# Reviewing an antibody Fv against a DUF3168 domain protein

The target is a DUF3168 domain-containing protein from Lysinibacillus halotolerans: MNDKTKAYMMKVKKELVEALEKTFPNLPIYEDEVPDDETQKYDHNPYHLLVYSMGDFTKGENTSNSLTQSITIIYYSENRDDFDETIIDILGVAVNVKSITFSDCTKARARHADTNRFVDIANIELNRVVKLEYQI

The starting antibody Fv: VH: EVQLQQFGAELVKPGASVKISCKASGYNFTSSNIDWVKQSHGKSLEWIGDIDPRSGSTVYNQKFKGKATLTVDKSSSTAYMELRSLTSEDTAIYYCARGFLGLLLHWGQGTSVTVSS VL: DIVMTQSPSSLSVSAGEKVTMSCKSSQSVYSKRYPLLTFAWYQQKPGQPPKLLISGGSWLLSGVPDRFTGSGSGTDFTLTISSVQAEDLAVYYCQNYYNNRYTFGAGTKLELK

Predicted structure:
């Protein structure tokens, strides 16, 4: 049931992740969360990682047979001077995947006073179209 | 500059409803949830719920289900909260805030709701 | 349901003194999902909305003075002000974000003598 829709959903997600991995071969990329055994390495190493999540569904615009699904990418960067440039590269990779579009990017910066560490954080919101095999 | 504009005060009678507004500016309104927080005089902050302005999807604190209804108007970049069946326990300042990944980055100035007979 | 317990409920100190206040969560507040983002401290000055000071337990937001220090992990967190100034008079709230829900502590009120 819904095999074409499910296959396409998996294909688009795979394309996105593989394109990010190919473009950023030394950037750790995690789905949904950073595993426990990975989080402790950032105590002694600068933050440079990407976390992505497949988000909520909404009804597709001007259609009865599609959904829009949100995609969240959170990019962390410490001690680098290429934060904006890397965001642009992430966006370029993501929107090159068919059916993925950009929504917004929100930035924050935090510091740790005791260690004098600064981390830049970007929340990149994307959308994708999911074509249904039925009307809604 | 990010701003969440709320207006001052509402005086209402028990049993009535009130609808308060939160007008956002300085960012893409649909990019962040709008969260609502209650603060009774001299008391702690209570999260009421949030709304995703893109979809209209809501999440409520169980304590406020049936009490609060969250809506948005994307065309005016305005979020609304309606409080129904007001009692003296609803007398409080109500804040809207811009959510960012489990943080409330920007807050409105609050709307004071006073319920008195 | 997460319970956030702050102590003490109030502090009265002289300007220049160091203060420490604590917050305990009934469940671990460290989120693998959002490093740096889940545990927060807010400052609320009289007549003003809360202002975000610290995220991830120890990471200061832009514009927050260096005299503020957050520490702790898991369930136990502290906020320290190394040398209190008059502008620090406020109520301080901790906040956890878990399972798409925000939970606040009852607050610690800081007053000057």
């Amino acid at each position: 049931m819904n095999d074409k829709t499910k296959a396409y959903m998996m294909k688009v997600k795979k394309e996105l992740v593989e394109a990010l991995e190919k473009t950023f071969p030394n950037l750790p990329i995690y789905e949904d969360e950073v595993p426990d055994d990975e989080t402790q390495k950032y105590d002694h190493n600068p933050y440079h990682l990407l976390v992505y999540s497949m988000g909520d569904f909404t009804k597709g615009e001007n259609t009865s047979n599609s959904l829009t699904q949100s995609i969240t990418i959170i990019y962390y960067s410490e001690n680098r001077d290429d934060f904006d440039e890397t965001i642009i590269d992430i966006l370029g990779v993501a929107v090159n995947v068919k059916s993925i579009t950009f929504s917004d990017c929100t930035k924050a910066r935090a510091r740790h006073a005791d260690t004098n560490r600064f981390v830049d954080i970007a929340n990149i919101e994307l959308n994708r179209v999911v074509k249904l095999e039925y009307q809604i | 500059e990010v701003q969440l504009q709320q207006f001052g005060a509402e005086l209402v009678k028990p049993g009535a409803s009130v609808k308060i507004s939160c007008k956002a500016s300085g960012y893409n309104f649909t990019s962040s949830n709008i969260d609502w927080v209650k603060q009774s005089h001299g008391k702690s902050l209570e999260w009421i719920g949030d709304i995703d302005p893109r979809s209209g999807s809501t999440v409520y604190n169980q304590k406020f289900k049936g009490k609060a209804t969250l809506t948005v108007d994307k065309s005016s970049s305005t979020a609304y909260m309606e409080l129904r069946s007001l009692t003296s326990e609803d007398t409080a300042i109500y804040y809207c805030a811009r959510g960012f990944l489990g943080l409330l980055l920007h807050w409105g100035q609050g709307t004071s709701v006073t319920v008195s007979s | 349901d997460i319970v956030m317990t702050q102590s003490p409920s109030s502090l009265s100190v002289s300007a220049g003194e160091k203060v420490t206040m604590s917050c305990k969560s009934s469940q671990s507040v460290y989120s693998k999902r959002y490093p740096l983002l889940t545990f927060a401290w807010y400052q609320q000055k009289p007549g003003q909305p809360p202002k975000l000071l610290i995220s991830g337990g120890s990471w200061l937001l832009s514009g927050v003075p260096d005299r503020f220090t957050g520490s702790g992990s898991g369930t136990d967190f502290t906020l320290t002000i190394s040398s209190v100034q008059a502008e620090d008079l406020a109520v301080y709230y901790c906040q956890n974000y878990y399972n798409n829900r925000y939970t606040f502590g009852a607050g610690t009120k800081l007053e000057l003598k």

Residues are numbered sequentially along each chain, not by an antibody scheme. Binder residues are marked heavy or light.

The site is mostly β-strand, with a few adjoining loops. At the start, the heavy chain meets target D104, T106, A108 and N123. Light CDR-L1 reaches target V34, I74 and Y76, while CDR-L2 lies along target A110 to A113. All structures and binding effects here are computed by a model, and none is measured.

## Light S58D

Light S58D, in CDR-L2, is predicted to diminish binding. The serine touches and hydrogen-bonds to target H112, whereas the aspartate mutant cannot be placed reliably on the target. A charge may be hard to accommodate here, though no new contacts are available to confirm that. The serine stays.

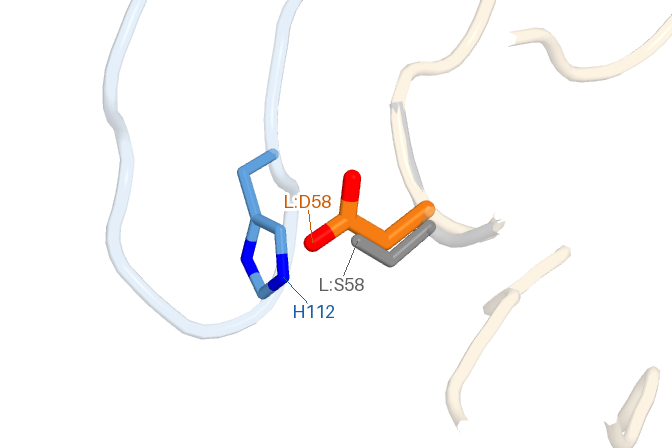
Light S58D beside target H112, with the mutant overlaid on the earlier pose, the old side chain in gray, the new one in orange and target residues in blue. Dashes in these pictures mark polar contacts in a single prediction; the discussion ignores those that don't recur across predictions.

## Heavy L101S

Heavy L101S, in CDR-H3, is predicted to boost binding greatly. The leucine rests against target I74 and N123, which the serine only grazes. Elsewhere, heavy R98 gains a salt bridge to target D104, and light S62 forms a backbone hydrogen bond with target R109. Removing bulk probably lets both chains settle against the strands. This becomes the best design so far.

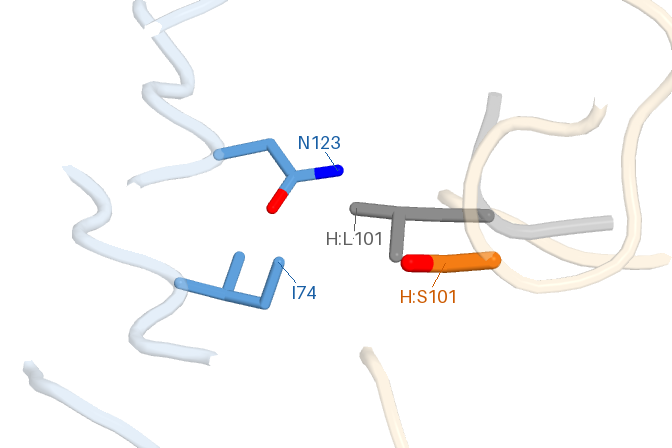
Heavy L101S with target I74 and N123.

## Light L60T

With light L60T, in CDR-L2, the modelled interface improves. Both residues touch target R111 and hydrogen-bond to it backbone to backbone, but light S62 now also leans against target R109. Threonine is compact and favors an extended backbone, which may suit a loop running alongside a target strand. The change is carried forward.

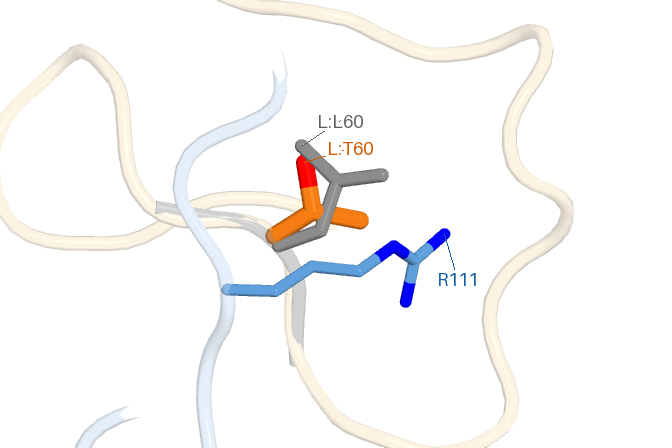
Light L60T with target R111.

## Heavy L103P

The predicted effect of heavy L103P, in CDR-H3, is positive. Neither residue makes lasting contact with the target. However, heavy F100 now reaches target K107 and light L36 reaches target Y76, while light T60 keeps its hydrogen bond to target R111 but stops nestling against it. The benefit appears indirect, perhaps because proline restricts the loop to a useful shape. It joins the best design so far.

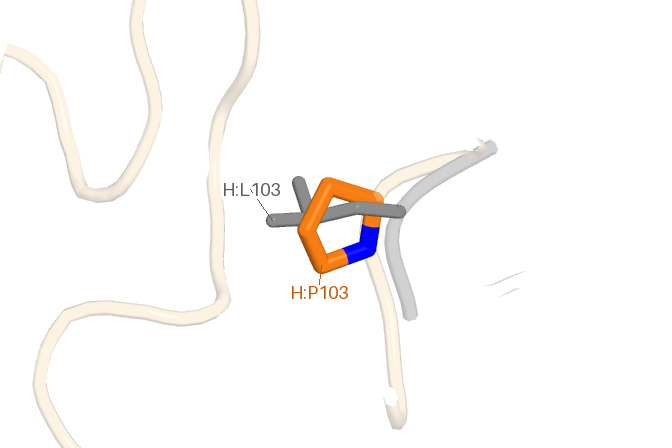
Heavy L103P, with no target residue near enough to draw.

## Heavy S31D

Heavy S31D, in CDR-H1, makes the design less likely to bind, by the model. The serine sits against target D104 and E125. The aspartate touches target S103 and D104 and hydrogen-bonds to S103, but neighboring heavy N28 loses its hydrogen bonds to both. Placing a carboxylate beside acidic residues plausibly unsettles the loop, so the serine is retained.

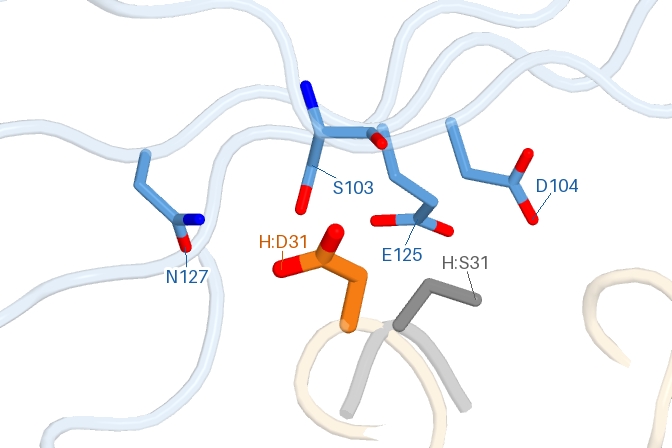
Heavy S31D with target S103, D104, E125 and N127.

## Heavy F100Q

With heavy F100Q, in CDR-H3, the modelled interface deteriorates sharply. The phenylalanine covers target T106, K107, A108, I121 and N123, of which glutamine keeps only T106 and N123. Heavy S31 gains a hydrogen bond to target D104, but heavy N28 and light P35 lose backbone hydrogen bonds to the target. A flexible polar side chain seems a poor substitute for a broad, flat ring across these strands. The change is dropped.

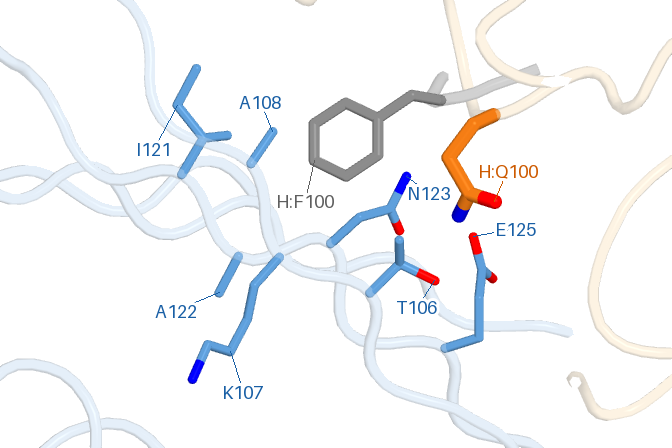
Heavy F100Q with target T106, K107, A108, I121, A122, N123 and E125.

## Heavy R98T

Heavy R98T, at the base of CDR-H3, has a strongly negative predicted effect. The arginine forms a salt bridge with target D104 and a hydrogen bond with target T106, and the mutant has no dependable binding pose. Threonine lacks both the reach and the charge for this job, which suggests the arginine is an anchor. It remains.

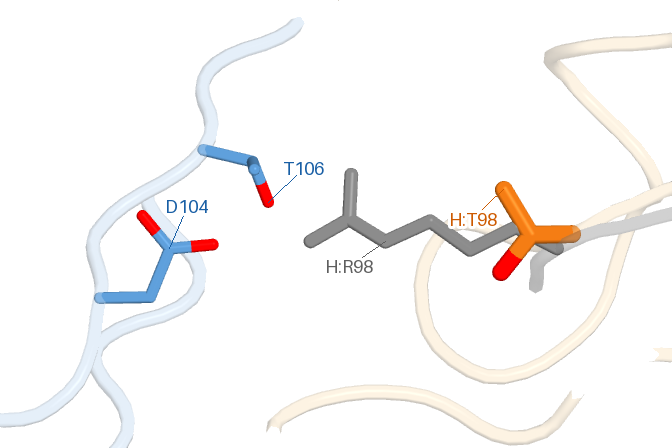
Heavy R98T with target D104 and T106.

## Light Y34M

Light Y34M, in CDR-L1, is predicted to diminish binding substantially. The tyrosine lies against target V51 and I74 and hydrogen-bonds to target S53. Methionine instead meets target V34, T39, Y47 and Y76. Light R33 also moves, leaving target S53 for T39, Q40 and D43, and light K32 and P35 lose their backbone hydrogen bonds to the target. The loop appears to slip out of position, and the change is not kept.

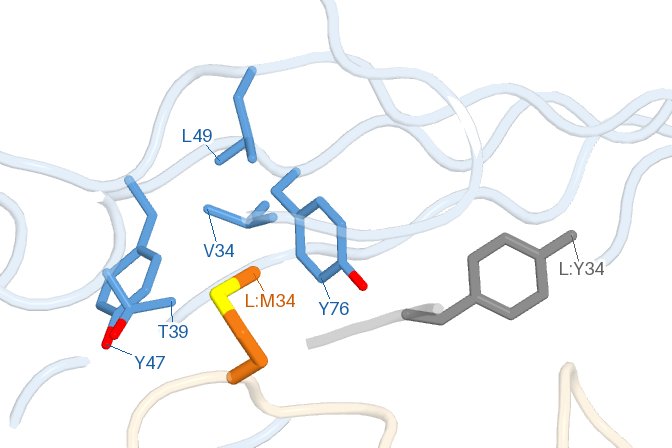
Light Y34M with target V34, T39, Y47, L49 and Y76, showing the old binder overlaid on the new pose.

## Light S58P

Light S58P leaves the design much less likely to bind, by the model. By now the serine only brushes target R111 and H112. Proline presses against H112 and adds a backbone hydrogen bond with target A113. Yet CDR-L1 loses the hydrogen bonds from light K32 to target V34 and from light R33 to target S53, along with light L36's contact with target Y47. The local gain may pull the light chain out of alignment, so serine stays.

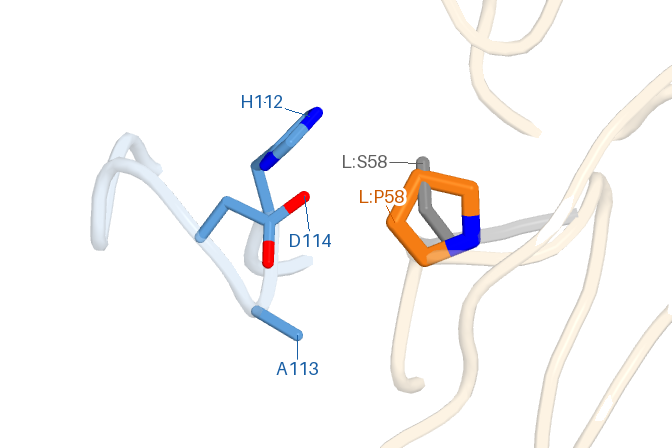
Light S58P with target H112, A113 and D114.

## Light P35R

For light P35R, in CDR-L1, the predicted effect is strongly negative. The proline fits against target V34 and Y76, and its backbone hydrogen-bonds to Y76. With arginine, the model finds no convincing pose. A long, charged side chain probably cannot reproduce this compact nonpolar fit or the proline's hold on loop shape. The change is discarded.

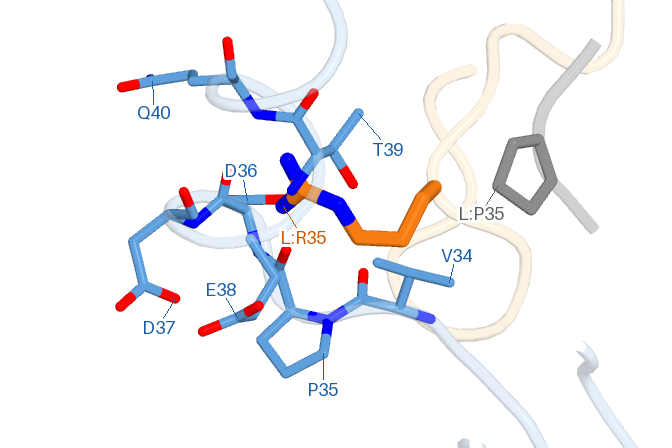
Light P35R overlaid on the earlier pose, with target V34, P35, D36, D37, E38, T39 and Q40.

## Light T60W

The modelled interface deteriorates markedly with light T60W. Tryptophan preserves the backbone hydrogen bond with target R111 and adds contact with that residue, but light S62 no longer rests against target R109. Leucine lacks that contact too, so bulk here may hinder the neighboring fit. This small difference does not fully explain so large a drop. Threonine is retained.

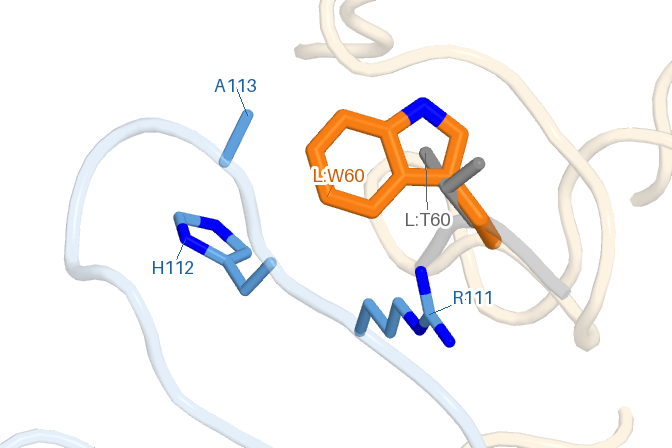
Light T60W with target R111, H112 and A113.

## Light P35K

Light P35K is predicted to diminish binding greatly. As with arginine, no credible pose replaces the proline's contacts with target V34 and Y76. The acidic target stretch from D36 to E38 is nearby, but the chance of pairing charges apparently does not make up for losing proline, which stays.

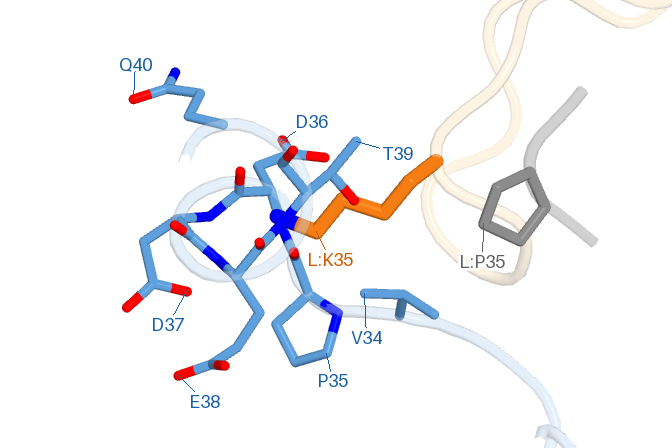
Light P35K overlaid on the earlier pose, with target V34, P35, D36, D37, E38, T39 and Q40.

## Light Y34F

The light Y34F mutant is far less likely to bind, by the model. Removing only the hydroxyl eliminates the hydrogen bond to target S53, and the ring leaves target V51 and I74 for V34, T39, Y42, Y47, L49 and Y76. Light R33 shifts toward target T39 and Q40, and CDR-L1 loses the same hydrogen bonds as with methionine. Without a polar group, the side chain seems drawn to another hydrophobic patch. Tyrosine is kept.

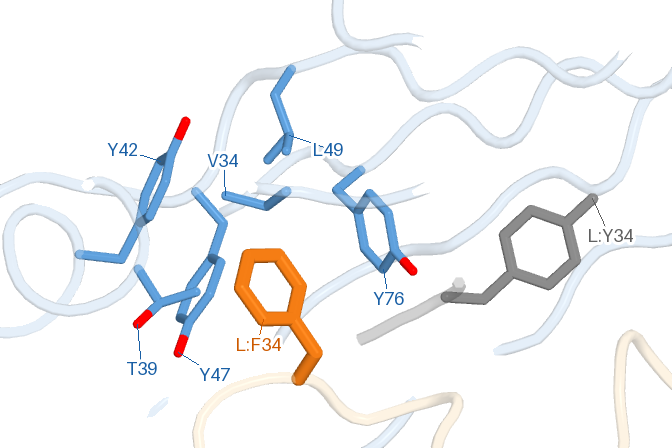
Light Y34F with target V34, T39, Y42, Y47, L49 and Y76, showing the old binder overlaid on the new pose.

## Light Y34W

Light Y34W leaves predicted binding about the same. Tryptophan stays in the tyrosine's place, touching target V51, S53, T72 and I74, while light T60, V64 and P65 gain contacts with target R111. It makes no hydrogen bond to S53, so that bond is not indispensable, and its larger ring may compensate. The best design so far keeps tyrosine.

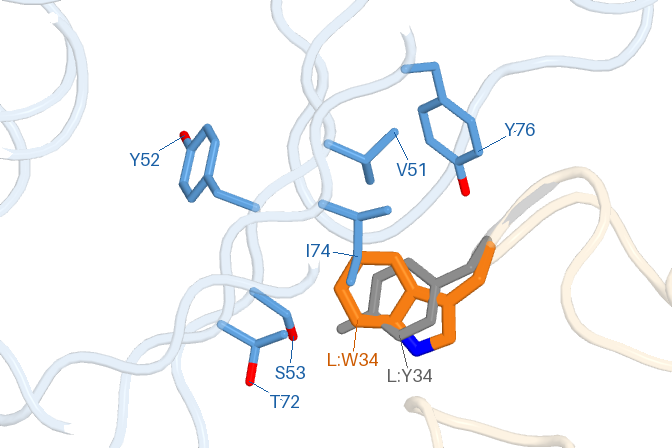
Light Y34W with target V51, Y52, S53, T72, I74 and Y76.

## The resulting design

The best design overall carries heavy L101S, heavy L103P and light L60T: VH: EVQLQQFGAELVKPGASVKISCKASGYNFTSSNIDWVKQSHGKSLEWIGDIDPRSGSTVYNQKFKGKATLTVDKSSSTAYMELRSLTSEDTAIYYCARGFSGPLLHWGQGTSVTVSS VL: DIVMTQSPSSLSVSAGEKVTMSCKSSQSVYSKRYPLLTFAWYQQKPGQPPKLLISGGSWTLSGVPDRFTGSGSGTDFTLTISSVQAEDLAVYYCQNYYNNRYTFGAGTKLELK

It is predicted to bind far better than the start, and its modelled interface is confident.

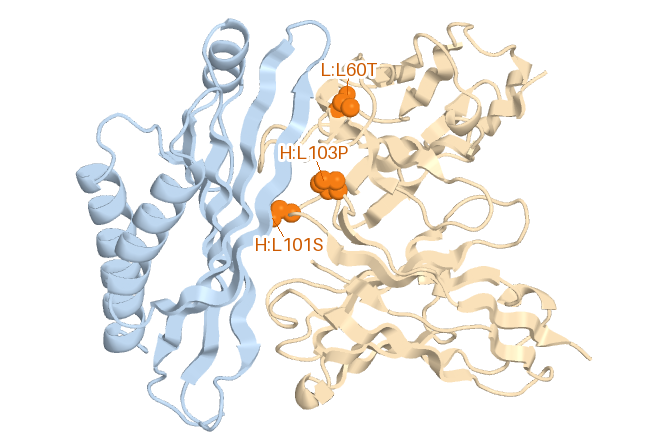
The whole final complex, with the target in pale blue, the binder in pale orange and the changed side chains as orange spheres.

## What this target wants

On the heavy chain, the predictions favor R98 for its reach to target D104 and T106, and an aromatic ring at 100 across the strands. They also favor a small residue at 101, where serine ultimately hydrogen-bonds to target N123, and proline at 103.

On the light chain, they favor tyrosine or tryptophan at 34 over target V51 and I74, proline at 35 against target V34 and Y76, and compact threonine at 60 beside target R111. Light L36 and W59 supply hydrophobic contact around target Y47 and V119, and light D66 forms a salt bridge with target R111, though these positions are untested.

The predictions argue against an acid at heavy 31, aspartate or proline at light 58, long basic residues at light 35, bulk at light 60, and methionine or phenylalanine at light 34. Extra local contacts tend not to help when they cost interactions elsewhere in the interface.